A phenylalanine on a helix stood out at one site on the target, a bacterial polymerase beta nucleotidyltransferase domain-containing protein. Around it lay other aromatic rings and several acidic side chains. The binder under design was a nanobody (VHH) of 126 residues.

Target sequence: MENKYINKLKEYILDFLENEEVKVFLFGSRAKGDNAPTSDVDIGLLPHKNGTFDRSKVSLLKEKIEDLNIPYKVEIVTFDETSNDFKKFAMKDIVIWKN

Starting nanobody: QVQLVESGGGLVQAGDSLRLSCAASGRTSGTYTMGWFRQALGKEREFVAVINWSGDIIYYTDSVKGRFTISRDNAKNTVYLQMNSLKPEDTAVYYCARSNLSSRYYLRFIPAYNYWGQGTQVTVSS

Here is the predicted structure of the unmutated complex.
């Protein structure tokens, strides 16, 4: 059984970003499977190359997630704003939530 | 644009103390993590210490635990590295770095850091 809080977070994010052309994925220790039970939840967002994505929604999403009472630190990272070296490093072991 | 400037390096004898400072300027708003790295001649740059925005997450590499203390003053946009009981093997160029990531998993890795200072030399003679 998957963690109910991670499933709750996933369902909320996918609904919130339903109409956005953005890849959504889990990365970090939870995606690699070497996390502690209380590890942070690292969520990556990668806009599609020629797609539309309302970036103001990222700040709103962060605010709304606080209302979900998730008992872990949730980090949202926009990967088009990270270095190519970081993308290569972090994206080796992701779990895709939305293409 | 963010600029990071290290200061406080120098030549000291083994057993001495030094305090490094890293002042940030430019776009310094928001929450961010600060780290210290070092690079000895002919070696790879290595992690030394990291402190998050609130100061409640601090990590050190094993070789400096108990001797070095990282701290920050957010009002001054400055991070410090107090280096006590210095050893010749602490000789290196010390770099300050900044990351917008708050994920603890990546904080010890160079690719997580977006901004770097120019470095300050610390030389510890026997």
């Amino acid at each position: 059984m998957e963690n109910k809080y991670i499933n709750k977070l996933k369902e909320y994010i996918l609904d919130f970003l339903e109409n956005e052309e953005v890849k959504v994925f889990l990365f970090g220790s939870r995606a690699k499977g070497d996390n502690a039970p209380t590890s942070d939840v690292d969520i990556g967002l990668l806009p599609h190359k020629n797609g539309t994505f309302d970036r103001s929604k990222v700040s709103l999403l962060k605010e709304k997630i606080e209302d979900l009472n998730i008992p872990y630190k949730v980090e949202i990272v926009t990967f088009d704003e990270t270095s190519n070296d970081f993308k290569k490093f972090a994206m080796k072991d992701i779990v895709i939530w939305k293409n | 644009q963010v600029q990071l400037v290290e200061s406080g390096g120098g030549l000291v004898q083994a057993g001495d103390s030094l305090r490094l400072s890293c002042a940030a300027s430019g776009r310094t708003s928001g929450t961010y993590t600060m780290g210290w790295f070092r690079q000895a001649l002919g070696k790879e740059r290595e992690f030394v210490a990291v402190i998050n925005w609130s100061g409640d997450i601090i990590y050190y590499t094993d070789s400096v635990k108990g001797r070095f203390t990282i701290s920050r003053d957010n009002a001054k946009n400055t991070v410090y590295l107090q280096m006590n009981s210095l050893k010749p093997e602490d000789t290196a160029v010390y770099y300050c770095a900044r990351s917008n990531l708050s994920s603890r998993y990546y904080l010890r890795f160079i690719p997580a850091y977006n901004y770097w200072g120019q470095g300050t030399q610390v030389t510890v003679s026997s």

All structures and binding effects described here were computed, and experiments might show something different. Each round applied one or more substitutions to the baseline, the best design up to that point. Substitutions always refer to the binder, whose variable loops are CDR1, CDR2 and CDR3. Residues are numbered sequentially along each chain, not by an antibody scheme.

## Round 1: L101R + Y105N

Two CDR3 residues were replaced, a leucine by arginine and a tyrosine by asparagine. The starting nanobody could not be placed reliably on the target, so their original partners were unknown. The predicted consequence for complex formation was a loss. The variant's placement was also uncertain, leaving no structural explanation, and the pair was dropped.

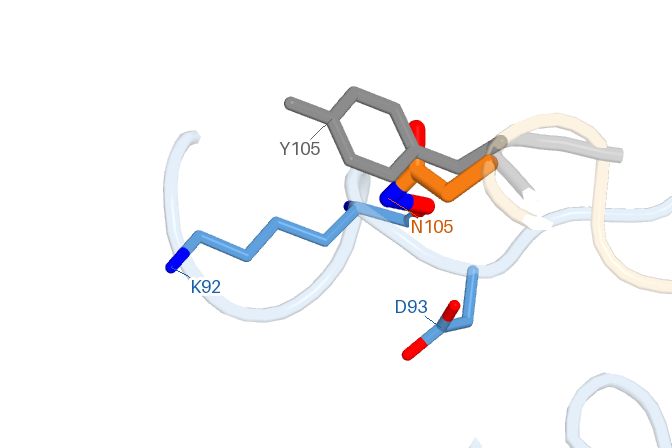
Y105N near target K92 and D93, with the old binder laid onto the new pose, the old side chain in gray, the new one in orange and target residues in blue. The close-ups each come from a single predicted structure, whose polar contacts are dashed; only those that persist from model to model count as bonds in the text.

## Round 2: N100K

A neutral CDR3 asparagine, with no established contacts, became a longer, positively charged lysine. The substitution left predicted affinity about where it had been. The binding arrangement remained unresolved, and the starting design stayed as the baseline.

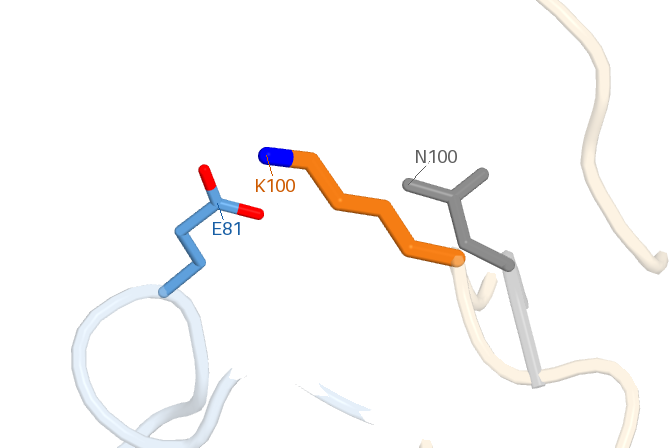
N100K shown with target E81.

## Round 3: Y106I

Isoleucine replaced a CDR3 tyrosine whose partners were likewise unknown. With Y106I installed, the nanobody was predicted to be an inferior binder. No trustworthy contacts emerged, but this single change suggested that the ring or its hydroxyl supplied something that a branched aliphatic side chain could not. Tyrosine was retained.

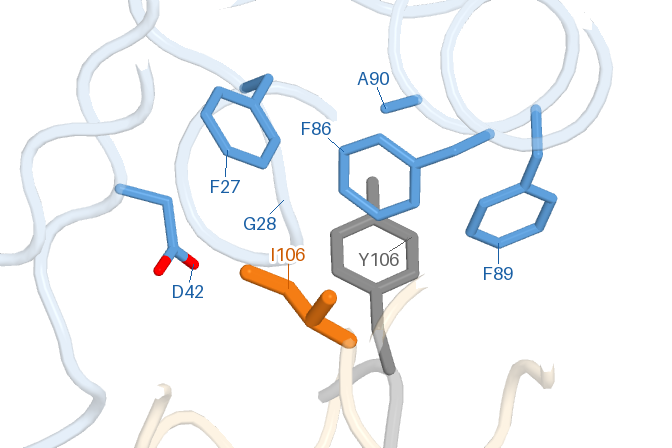
Y106I among target F27, G28, D42, F86, F89 and A90.

## Round 4: F109H + P111G

Farther along CDR3, still without a defined interface, phenylalanine became the more polar histidine and rigid proline became flexible glycine. Carrying both, the modelled complex appeared less stable than the baseline. A floppier loop could have been responsible, but the geometry stayed uncertain and neither change was tested alone. Both were discarded.

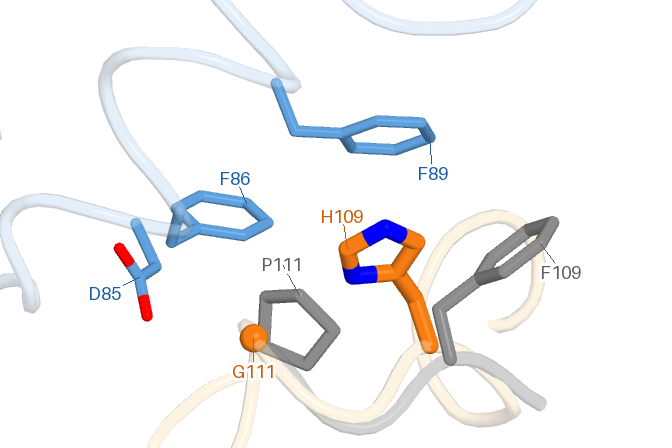
F109H + P111G beside target D85, F86 and F89.

## Round 5: R104Y + Y105S

This pair removed a positive charge from CDR3 and, in effect, moved a tyrosine one position earlier. Neither original residue had assignable contacts. The calculation suggested a looser binder than the baseline. Without a dependable structure, the loss could not be traced to either position, and the starting design was kept.

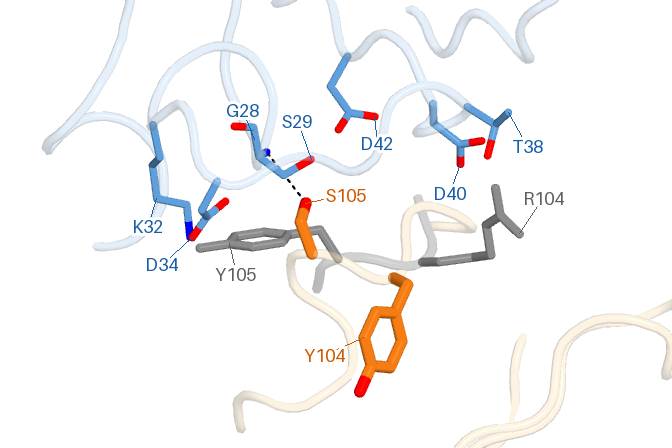
R104Y + Y105S with target G28, S29, K32, D34, T38, D40 and D42.

## Round 6: S102K

A small CDR3 serine, its surroundings undefined, gave way to lysine. For the S102K variant, the interface was predicted to bind better. The nanobody now took up a credible position on the target, with K102 just grazing target E75. A positive charge plausibly suited this acidic neighborhood, although so faint a contact hardly explained the whole gain. The variant became the baseline.

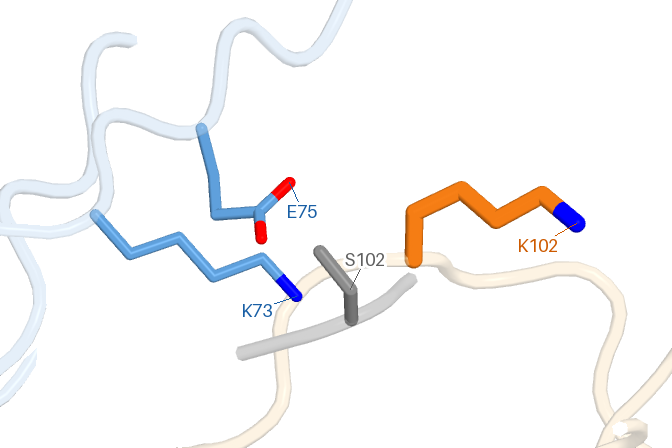
S102K near target K73 and E75.

## Round 7: I57V + S103G + Y106R

In the new baseline, I57 of CDR2 had no persistent partner, while S103 hydrogen-bonded to target D42. Y106 nestled against target F27, G28, F86, F89 and A90 and hydrogen-bonded to the backbone of G28. Replacing all three brought a large predicted loss in complex formation.

The variant could no longer be placed with confidence and was rejected. Putting charged arginine into a mostly nonpolar pocket was a likely cause, consistent with the sensitivity of position 106 in round 3, but the other substitutions could have contributed.

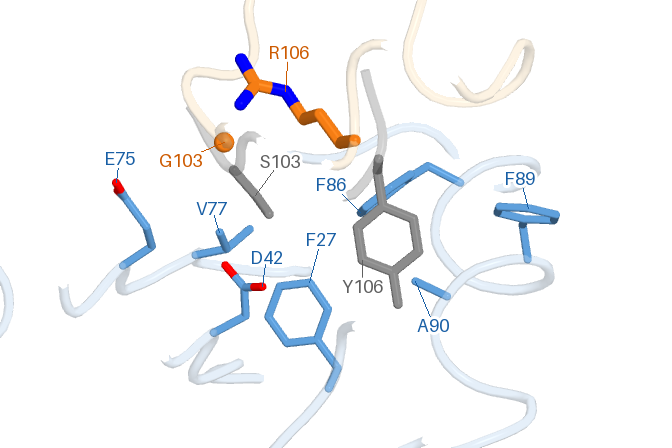
S103G + Y106R, with the variant laid onto the earlier design's pose, among target F27, D42, E75, V77, F86, F89 and A90.

## Round 8: R104N + Y106M

R104 formed a salt bridge with target D40 while lying close to the like charge of target K73, and Y106 occupied the phenylalanine-lined pocket. Changing them to asparagine and methionine compromised predicted affinity. No reliable arrangement remained. Methionine is hydrophobic but has neither a flat ring nor a hydroxyl, which may have mattered, though its effect was inseparable from the removal of arginine. The baseline was unchanged.

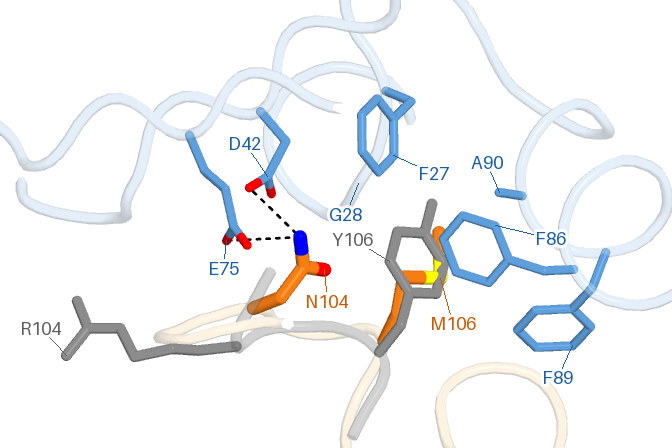
R104N + Y106M with target F27, G28, D42, E75, F86, F89 and A90.

## Round 9: S103L

Leucine replaced the serine that hydrogen-bonded to target D42. With S103L in place, the nanobody was predicted to be a superior binder. L103 lay against target F27, D42, E75, V77 and F86, sharing the two phenylalanines with binder Y106.

Burying more nonpolar surface apparently outweighed the lost hydrogen bond. Such a trade can pay because polar groups must give up bonds to water before bonding to each other. S103L joined S102K in the baseline.

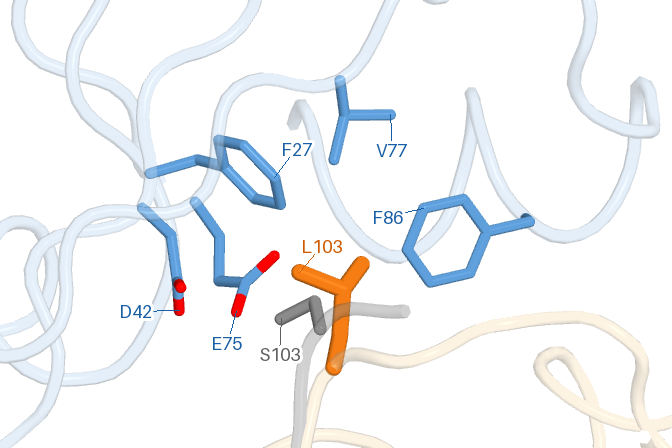
S103L among target F27, D42, E75, V77 and F86.

## Round 10: Y106W

Tryptophan was tried in place of Y106, which still contacted target F27, F86, F89 and A90 and bonded to the G28 backbone. The modelled complex appeared far less stable than the baseline, and its geometry became uncertain. Aromatic character alone was evidently insufficient. The larger ring system may not have fitted, and its NH could not readily stand where the tyrosine hydroxyl had been. Y106 stayed.

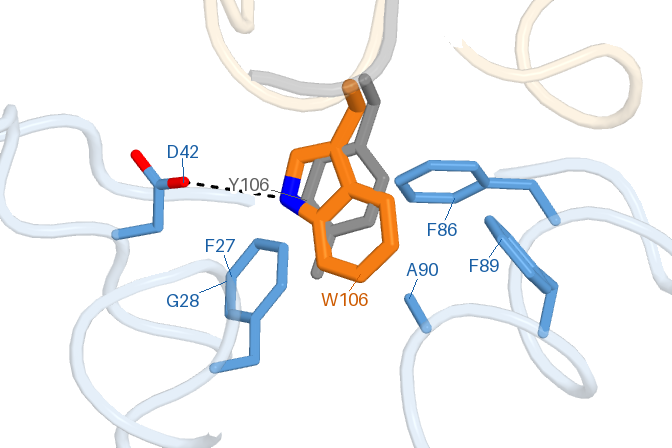
Y106W with target F27, G28, D42, F86, F89 and A90.

## Round 11: R104W

The arginine paired with target D40, and close to target K73, was changed to tryptophan. By prediction, this made the nanobody a looser binder. W104 found no lasting contact with the target. Any relief from repulsion by K73 seemed too small to repay a salt bridge lost without replacement, and arginine was kept.

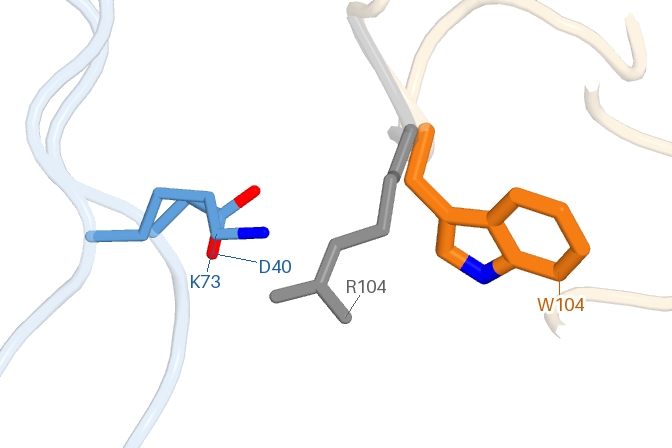
R104W beside target D40 and K73.

## Round 12: L107I + F109D

In CDR3, L107 had no regular contact with the target, whereas F109 rested on target F89. For the variant with isoleucine and aspartate at these positions, the computed interface bound better.

I107 remained unengaged, and D109 still touched F89. New contacts appeared nearby, between binder P111 and target D85 and between binder A112 and target F86. The end of the loop may have settled more closely against the target helix, although neither substitution could be credited individually. Both were carried forward.

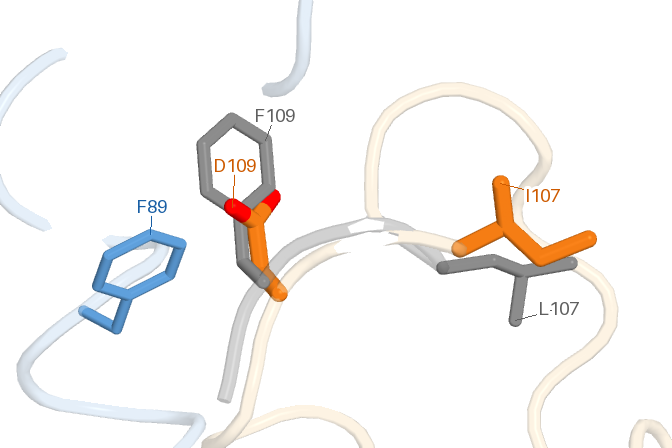
L107I + F109D shown with target F89.

## Round 13: T33S

T33 in CDR1 made no sustained contact with the target, and changing it to serine removed only a methyl group. The predicted effect on complex formation was negligible. S33 also lacked a partner, as might be expected of a conservative change outside the interface. The baseline kept threonine.

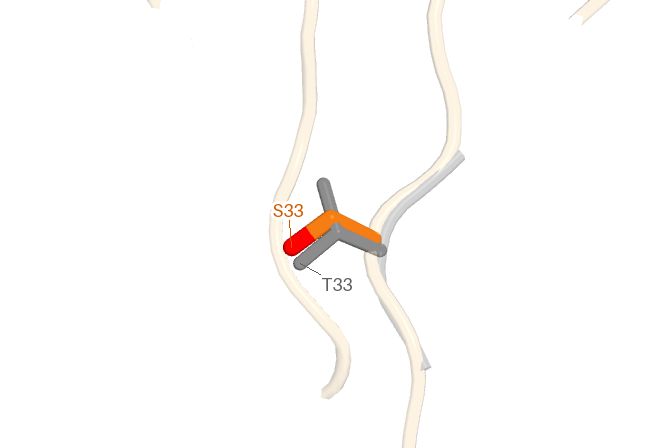
T33S, with no target residue close enough to be drawn.

## Round 14: T33S + W53L + G55R

T33S returned with two CDR2 substitutions, tryptophan to leucine and glycine to arginine. None of the original residues engaged the target consistently. Together the changes boosted predicted affinity.

The new residues made no steady contacts either, but target E75 now lay against binder K102 instead of L103. This small rearrangement did not clearly explain the gain. Since T33S alone had been neutral, the CDR2 changes probably contributed, singly or in combination. All three entered the baseline.

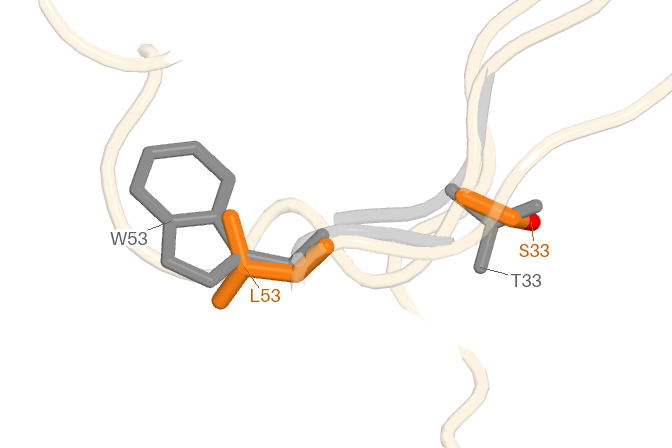
T33S + W53L, with no target residue near enough to be shown.

## Round 15: Y106H

Histidine replaced the tyrosine that sat among target F27, F86, F89 and A90 and bonded to the G28 backbone. With Y106H installed, the nanobody was predicted to be a far inferior binder, and it lost its defined position. The smaller, more polar ring probably could neither fill the pocket nor reach the backbone as tyrosine had. The substitution was rejected.

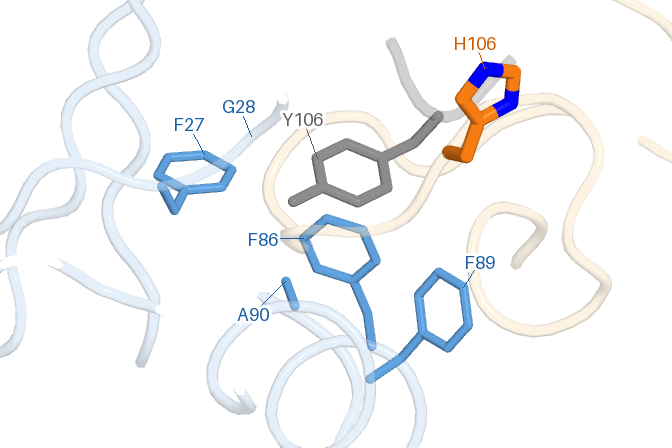
Y106H, with the variant laid onto the earlier design's pose, among target F27, G28, F86, F89 and A90.

## Round 16: L103F + Y105K + Y106R

Three interface residues changed together. L103 had touched target F27, D42, V77 and F86, and Y106 had filled the adjoining pocket. Y105 had lain along target G28, S29, K32 and D34, hydrogen-bonding to D34. Carrying these substitutions, the modelled complex appeared far less stable than the baseline.

No new contacts could be assigned reliably. Exchanging both tyrosines for flexible cations probably sacrificed their close fit, and Y106R had also featured in the large loss of round 7. The individual effects remained unknown, and the set was discarded.

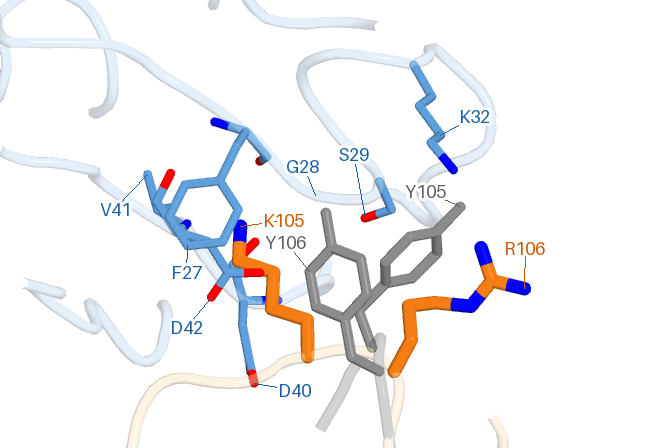
Y105K + Y106R, with the variant laid onto the earlier design's pose, near target F27, G28, S29, K32, D40, V41 and D42.

## Round 17: R104N

Asparagine replaced R104, which still formed its salt bridge with target D40. The resulting binder was predicted to be neither appreciably tighter nor looser. N104 only brushed D40, but binder R55 now formed a salt bridge with that aspartate and also contacted target K73.

One arginine seemed to have compensated for the other, an option unavailable in rounds 5, 8 and 11, when position 55 was glycine. The baseline retained R104.

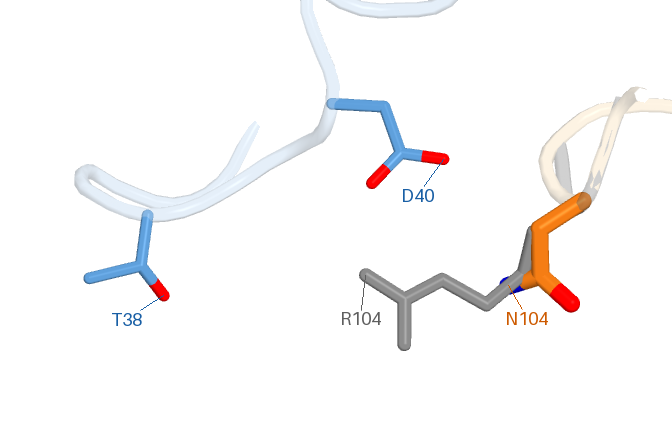
R104N beside target T38 and D40.

## The final design and what the target favored

The best design was that of round 14, carrying T33S + W53L + G55R + S102K + S103L + L107I + F109D. It was predicted to bind far better than the starting nanobody, although confidence in its modelled interface was only moderate.

Final nanobody: QVQLVESGGGLVQAGDSLRLSCAASGRTSGTYSMGWFRQALGKEREFVAVINLSRDIIYYTDSVKGRFTISRDNAKNTVYLQMNSLKPEDTAVYYCARSNLKLRYYIRDIPAYNYWGQGTQVTVSS

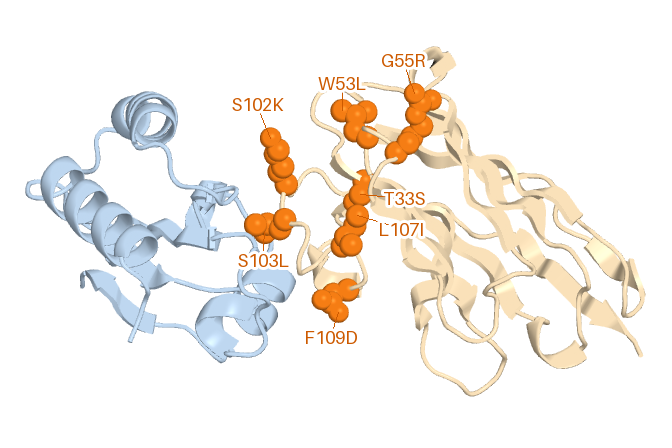
The whole final complex, with the target in pale blue, the binder in pale orange and side chains that differ from the start as orange spheres.

The predictions favored an interface carried by CDR3 and anchored by tyrosine at position 106. Its ring fitted among target F27, F86 and F89, and it hydrogen-bonded to the backbone of target G28. Leucine was preferred to serine at binder position 103, where it extended this hydrophobic cluster toward target V77. Binder L101, D109, P111 and A112 covered the target helix bearing D85, F86 and F89, and position 109 did not need an aromatic ring, at least alongside I107.

Around that core, the favored side chains complemented the target's acids: lysine at 102 beside E75, tyrosine at 105 bonded to D34, and an arginine within reach of D40, supplied by position 104 or apparently by 55. The case for Y105 was less direct, because it was only ever replaced together with other residues.

The predictions argued against leaving target D40 without a positive partner and, most strongly, against replacing binder Y106. Every variant lacking that tyrosine was computed to bind worse, whether the replacement was aliphatic, charged or another aromatic ring.